Designing a minibinder against bacterial initiation factor IF-3

How can a small protein grip a surface crowded with charge? This site on translation initiation factor IF-3 is rich in arginine and lysine, with aspartates and a few nonpolar patches among them. Burying such groups strips away their water, so a binder must offer suitable partners in return.

Target sequence: MVKTLRVNQGIRAREVRVVGEKGEQLGVMPLGQALEMARRHDLDLVEVAPTAVPPVCRLLDYGKYRYEQAKKERELRKSQKVSLLREVRLRPKIDSHDFESKTRLVKKLLDEGDKVKVTVRFRGREITHPELGWRLLQRMTESLQGVAAIARQPVMEGRSMTVILSPGAAPKAKASEEIKEVKSAQDKNT

Starting binder, three helices in 63 residues: SEEERERRYIARHYAEWLREAVRRGDREEVEEVYEELNQFADIYPEAYKLYRRALRALQRLQQ

Folding the sequences together gives this model.
């Protein structure tokens, strides 16, 4: 699980101790100065020790930090065989190229063993045309036949139309599963 | 590579979505797009940088 840290405008302290990307001590300074320093270096100011006095903030690329943490969690999740419920959102008037991109994303998540909640979110007057949402979800589920099973049929909930998809079959990419099949055939002979 | 191609498709879609949300002046939509991207941190490391740039652009348009 990745902990949510206060970043940039989410930091509330008046003064912070700033540590550079490589760990260098940059001193105690007002929050505004620290934020400008981060901006100049195209980095983020991240509150890594909120309980310190003053709080300690580090200059780093927060997106890269999140990527590395999420990658570690994914590897741990795979070893424990935990599946997630991911969410992919569509606009009612999504163009065909973006729709294909979203469909590929959904397929990738299902192939990794996760369930996917696909949501068409209506805003403003779009809510008067729910048939657009139904068509998008039908089209996506049709293109994912053989890969996905419908765990929950499309429903309108407030301003959103959602379907839940689950993997249609267990992944067979692991070599250990091939070994298990050979062993099962041997057991039959005994 | 297939993984790189899939990442490009994802990045292009979200970058366009953020750009359109900024054009509409819709800070709430920018935050919604980022919330979705954040759950894909293991695929899309540029998510926070795009969000940060979108917020800056939105602030300039609303002046």
């Amino acid at each position: 699980m990745v902990k949510t840290l206060r970043v940039n405008q989410g930091i509330r302290a008046r003064e912070v101790r700033v540590v550079g990307e490589k760990g260098e001590q940059l001193g105690v300074m007002p929050l505004g100065q620290a934020l400008e320093m981060a901006r100049r270096h195209d980095l983020d100011l991240v509150e890594v020790a909120p309980t310190a006095v003053p709080p300690v903030c580090r200059l780093l690329d927060y997106g890269k930090y999140r990527y590395e943490q999420a990658k570690k969690e994914r590897e741990l999740r795979k070893s424990q065989k935990v599946s997630l419920l991911r969410e992919v959102r569509l606009r009612p008037k999504i163009d065909s190229h973006d729709f294909e991109s979203k469909t590929r994303l959904v397929k990738k998540l299902l192939d990794e063993g996760d369930k996917v909640k696909v949501t068409v979110r209506f805003r403003g007057r779009e809510i008067t045309h729910p048939e657009l949402g139904w068509r998008l979800l039908q089209r996506m589920t049709e293109s994912l036949q053989g890969v996905a099973a419908i765990a929950r049929q499309p429903v309108m909930e407030g301003r959103s139309m959602t379907v839940i998809l689950s993997p249609g079959a267990a992944p067979k990419a692991k070599a250990s599963e091939e070994i298990k099949e050979v062993k099962s055939a041997q057991d039959k002979n005994t | 590579s297939e993984e790189e191609r899939e990442r490009r498709y994802i990045a292009r879609h979200y970058a366009e979505w953020l750009r359109e949300a900024v054009r509409r002046g819709d800070r709430e939509e920018v935050e919604e797009v980022y919330e979705e991207l954040n759950q894909f941190a293991d695929i899309y490391p540029e998510a926070y940088k795009l969000y940060r740039r979108a917020l800056r652009a939105l602030q300039r348009l609303q002046q």

All structures and outcomes here are computed, and none has been tested by experiment. Each round makes substitutions in the incumbent, the best design so far, and is judged against it.

1. What does p.Tyr14Phe/p.Glu28Ala/p.Glu36Tyr/p.Gln39Glu do to the starting binder? The calculation strongly disfavors it. Binder Glu36, in helix 2, had formed a salt bridge with target Lys102 and a hydrogen bond to the backbone of target Arg89, while binder Tyr14 and Glu28 only grazed the surface. Removing that salt bridge could be costly, but the variant finds no reliable placement, and no single substitution can be blamed.

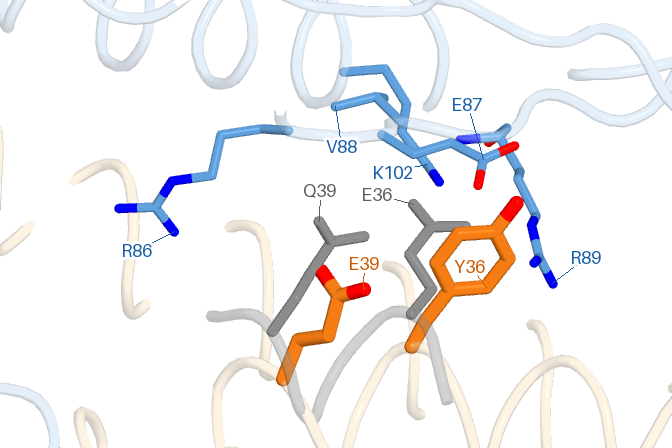
p.Glu36Tyr/p.Gln39Glu overlaid on the earlier pose near Arg86, Glu87, Arg89 and Lys102, with old side chains gray, new ones orange and target residues blue. Only one of the repeated predictions is pictured each time, with dashes for its possible hydrogen bonds; the description keeps to bonds found in a majority of the models.

2. How does p.Gln39Glu/p.Ala41Ile fare in helix 2? Predicted affinity increases greatly, making this the incumbent. Binder Glu39 keeps the glutamine's hydrogen bonds to target Arg86 and Glu87 and adds a salt bridge with Arg86. Binder Ile41 lies against target Arg66, as alanine did, and also reaches Tyr67. Charge pairing and fuller nonpolar contact may both help, though their shares are unknown.

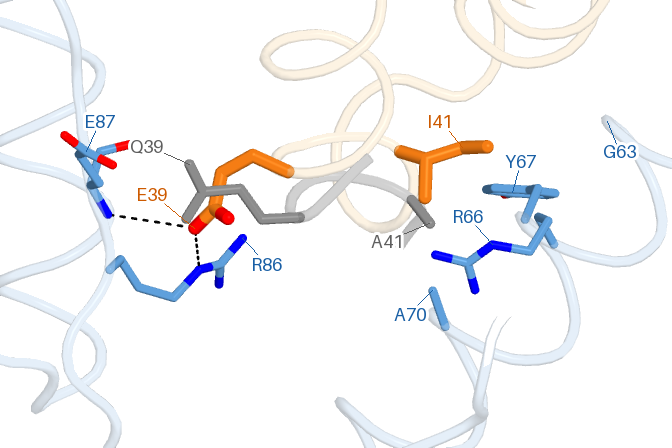
p.Gln39Glu/p.Ala41Ile beside target Arg66, Tyr67, Arg86 and Glu87.

3. Can one positive residue stand in for another in helix 3, as in p.Arg52Lys? The variant is expected to be a much weaker binder. Binder Arg52 paired with target Asp42, Asp44 and Asp61. Lysine loses the Asp44 bridge, a hydrogen bond to the Asp42 backbone and some packing. In this setting, arginine's broad guanidinium group seems to span the acidic cluster better.

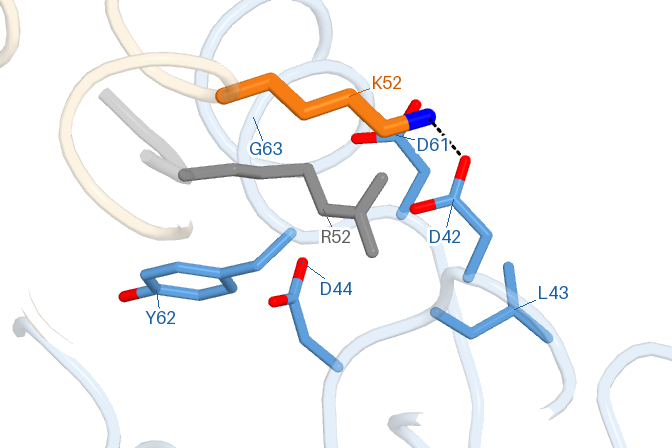
p.Arg52Lys among target Asp42, Asp44 and Asp61.

4. What follows from p.Asp42Gly, in the binder loop after helix 2? Predicted affinity drops sharply. The aspartate rested against target Ala70 and Arg74 and formed a salt bridge with Arg86. Glycine retains only a backbone hydrogen bond to Arg74, suggesting that the side chain helps secure this loop.

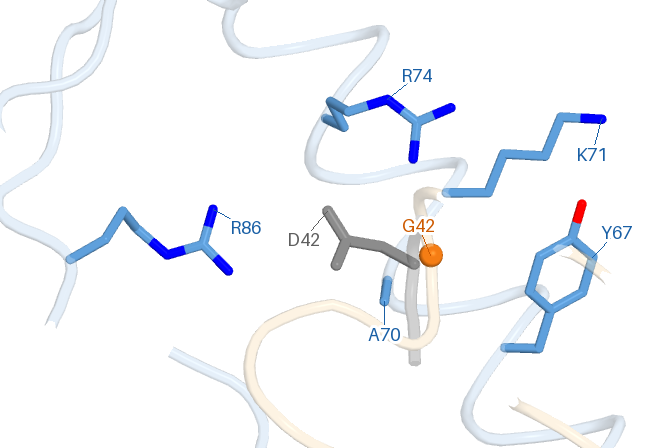
p.Asp42Gly near target Ala70, Arg74 and Arg86.

5. How does the calculation judge p.His13Glu/p.Glu32Arg? It is heavily disfavored, and no convincing complex emerges. Binder His13, in helix 1, only brushed target Asp98, while binder Glu32, in helix 2, paired with target Arg121. Both replacements would bring like charges together, so repulsion is a plausible cause at either position.

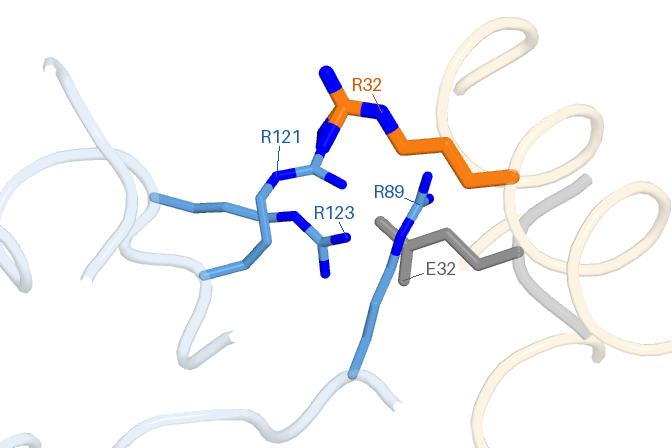
p.Glu32Arg near target Arg89, Arg121 and Arg123.

6. And what of p.His13Arg alone? Predicted affinity increases, and the variant becomes the incumbent. Where histidine made only glancing contact, binder Arg13 forms salt bridges with target Asp95 and Asp98. A long, positive side chain appears well suited to this acidic spot on a largely basic surface.

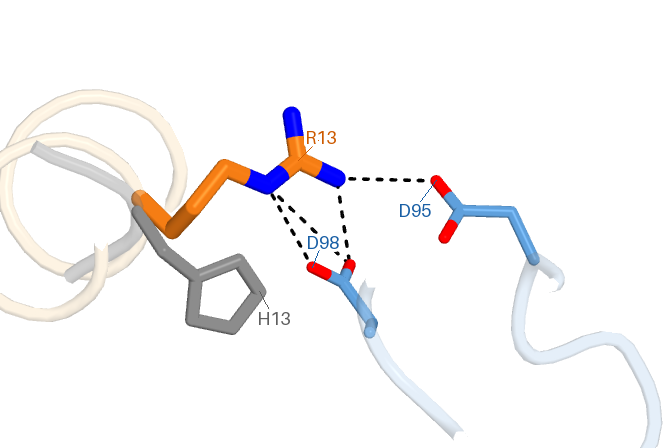
p.His13Arg facing target Asp95 and Asp98.

7. Where does p.Glu6Asp/p.Arg13Tyr/p.Glu16Arg/p.Ile41Ala lead? It leads to a much lower predicted affinity, with the binder docked differently. Binder residue 6 leaves target Ser101 and Arg104 for Tyr62 and Arg66, and residue 13 leaves the aspartates for Gly63, Lys64 and Tyr67. Binder Arg16 finds target Asp61, while Ala41 has no lasting partner. The new contacts apparently fail to replace the old arrangement.

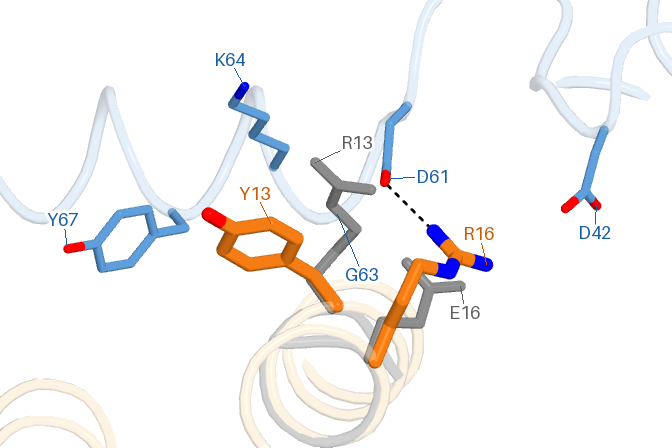
p.Arg13Tyr/p.Glu16Arg near target Asp61, Gly63, Lys64 and Tyr67, with the old binder overlaid on the new pose.

8. What happens to helix 3 under p.Tyr48Gln/p.Arg52Lys? The calculation disfavors the pair by a wide margin. Binder Tyr48 had covered target Gly63, Lys64 and Tyr67, while binder Arg52 engaged the acidic cluster. Changing both may loosen this helix, but without a dependable pose the new contacts cannot be read.

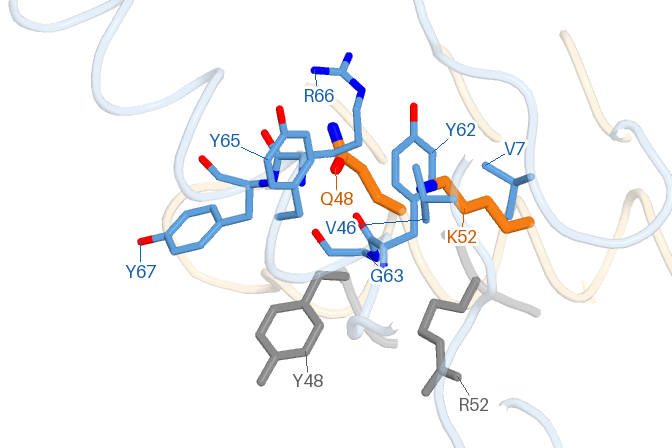
p.Tyr48Gln/p.Arg52Lys overlaid on the earlier pose near target Tyr62, Gly63 and Tyr67.

9. Is p.Trp17Arg/p.Arg52Lys expected to be a stronger or a weaker binder? The prediction is far weaker. Binder Trp17, in helix 1, hardly met target Arg91, and arginine now places a like charge near it. Of the target's acidic cluster, binder Lys52 holds only Asp44, and binder Ile41 loses target Tyr67. Either substitution could contribute.

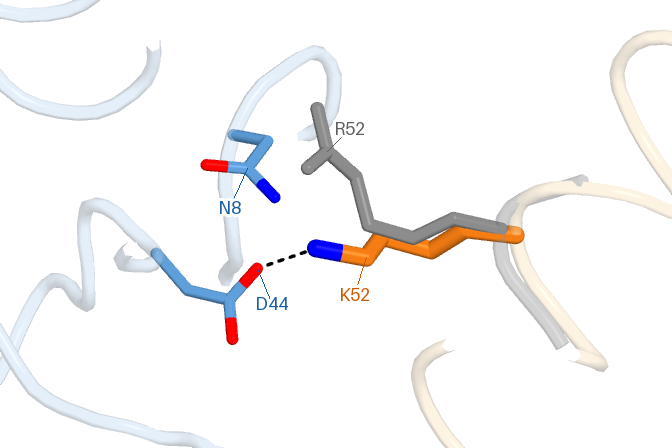
p.Arg52Lys near target Asn8 and Asp44, with the old binder overlaid on the new pose.

10. What does p.Trp17Arg do by itself? Predicted affinity again decreases steeply. Binder Arg17 sits near target Arg91, the pose shifts, and binder Glu39 loses its hydrogen bond and salt bridge to target Arg86. Repulsion from Arg91 may be displacing the binder in this background.

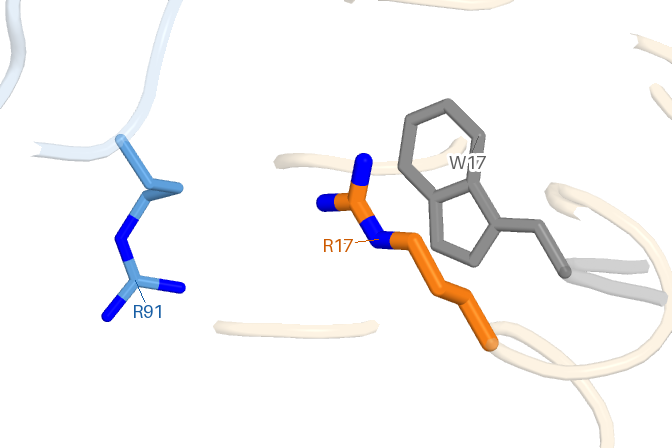
p.Trp17Arg beside target Arg91.

11. What about the combination p.Trp17Arg/p.Tyr44Ile/p.Tyr48Gln/p.Arg52Lys? It is favored by the calculation and takes over as incumbent. Binder Arg17 now lies near target Lys102, still a like charge. Binder Gln48 covers the same residues as tyrosine did, and Lys52 pairs with target Asp44 and Asp61. In the binder loop, Tyr44 skimmed target Leu105, whereas Ile44 makes no stable contact. Elsewhere, binder Tyr14 gains a hydrogen bond to target Lys102, as it did in rounds 9 and 10, so the contacts do not readily explain the gain. Only p.Tyr44Ile is newly tried, but it is never tested alone; the substitutions seem to depend on one another.

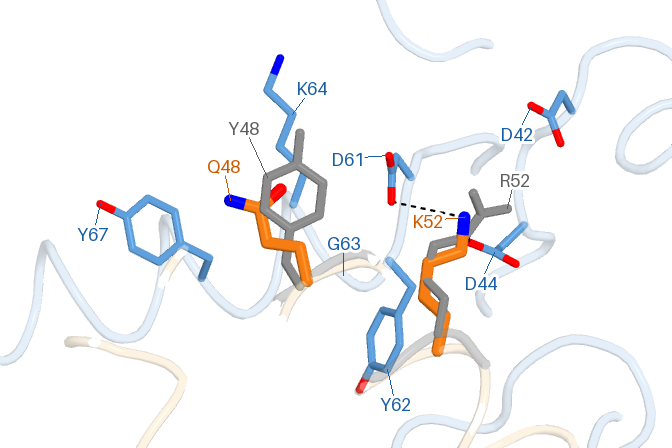
p.Tyr48Gln/p.Arg52Lys beside target Asp44, Asp61, Gly63, Lys64 and Tyr67.

12. How does the incumbent respond to p.Glu6Asp/p.Glu29Met/p.Glu32Arg/p.Ile41Arg? Its predicted affinity falls a long way, and no credible pose remains. Binder Glu6 had engaged target Ser101 and Arg104, while binder Glu29 and Glu32 between them paired with target Arg89, Arg91, Arg121 and Arg123. Binder Ile41 lay against target Arg66 and Tyr67. Removing acids and adding arginines probably spoils the charge match, and the shorter Asp6 may lack reach.

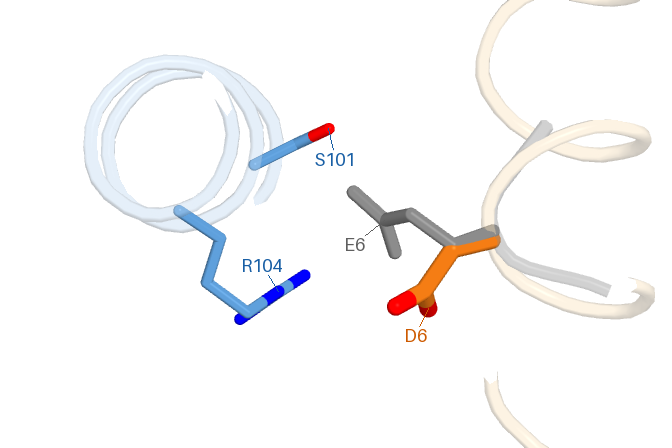
p.Glu6Asp overlaid on the earlier pose near target Ser101 and Arg104.

13. What is the effect of two serines, p.Arg13Ser/p.Gln48Ser? A considerably weaker binder is expected. Binder Ser13 hydrogen bonds to target Asp98 and Ser101 but cannot supply arginine's salt bridges. Binder Ser48 keeps target Gly63 and loses Lys64 and Tyr67. Serine may be too short at either position, or at both.

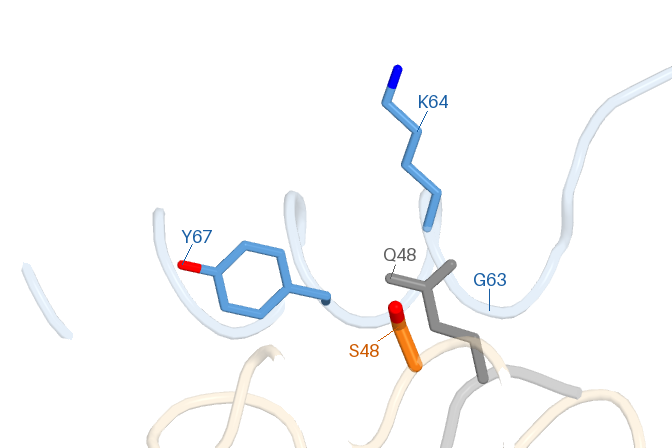
p.Gln48Ser near target Gly63, Lys64 and Tyr67.

14. How does p.Glu29Trp/p.Glu32Tyr/p.Phe40Tyr/p.Asp42Met compare? It is strongly disfavored by the calculation, which cannot place it with confidence. Binder Glu29, Glu32 and Asp42 all paired with target arginines, and their neutral replacements cannot form salt bridges. Binder Phe40 rested on target Val88 and Leu105, where an added hydroxyl might be poorly accommodated. These possible causes cannot be separated.

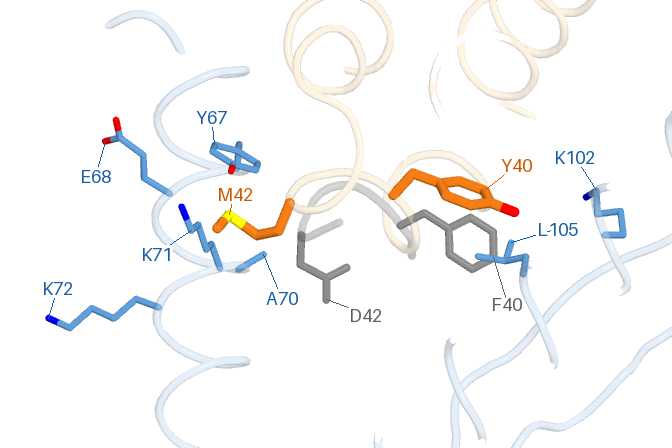
p.Phe40Tyr/p.Asp42Met overlaid on the earlier pose near target Ala70, Lys102 and Leu105.

15. What comes of p.Asp42Asn/p.Gln59His? Predicted affinity decreases substantially. Binder Asn42 resembles aspartate in shape but offers only a hydrogen bond to target Arg86, in place of salt bridges with Arg74 and Arg86. In helix 3, binder His59 loses the glutamine's hydrogen bond to the backbone of target Val7. Alongside round 4, this suggests that charge matters at binder position 42, though His59 may share the cost.

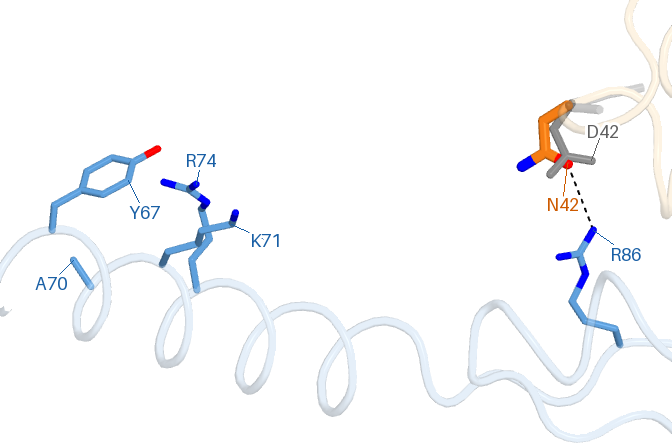
p.Asp42Asn near target Ala70, Arg74 and Arg86.

The best design overall comes from round 11 and carries the substitutions of rounds 2, 6 and 11. It is predicted to bind much more strongly than the starting design, with a confidently modeled interface.

Final binder: SEEERERRYIARRYAERLREAVRRGDREEVEEVYEELNEFIDIIPEAQKLYKRALRALQRLQQ

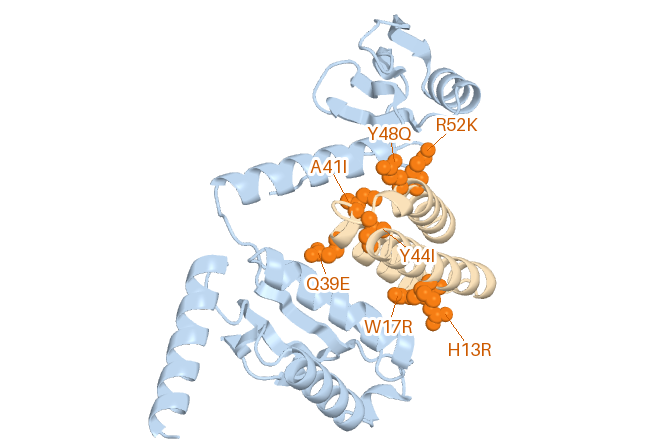
The final complex, with the target pale blue, the binder pale orange and side chains that differ from the start shown as orange spheres.

What, then, does this target want? The predictions favor an acidic face along binder helix 2 and the following loop. Binder Glu29 and Glu32 meet the target's Arg89, Arg91, Arg121 and Arg123, Glu36 meets Lys102, Glu39 meets Arg86, and Asp42 meets Arg74 and Arg86. In helix 1, binder Glu6 reaches target Arg104. Positive side chains are favored where the target is acidic: binder Arg13 for target Asp95 and Asp98, and arginine or lysine at binder position 52, depending on the other substitutions, for target Asp44 and Asp61. Single substitutions most directly support Arg13 and Asp42.

Between these charge pairs, the favored models place binder Phe40 on target Val88 and Leu105, binder Ile41 on target Arg66 and Tyr67, and a side chain longer than serine at binder position 48, across target Gly63, Lys64 and Tyr67. The predictions argue against neutralizing or reversing the binder's paired acids and against shortening side chains that reach a partner. They also caution against taking binder Arg17, Gln48 or Lys52 piecemeal, since these are favored only together and with Ile44.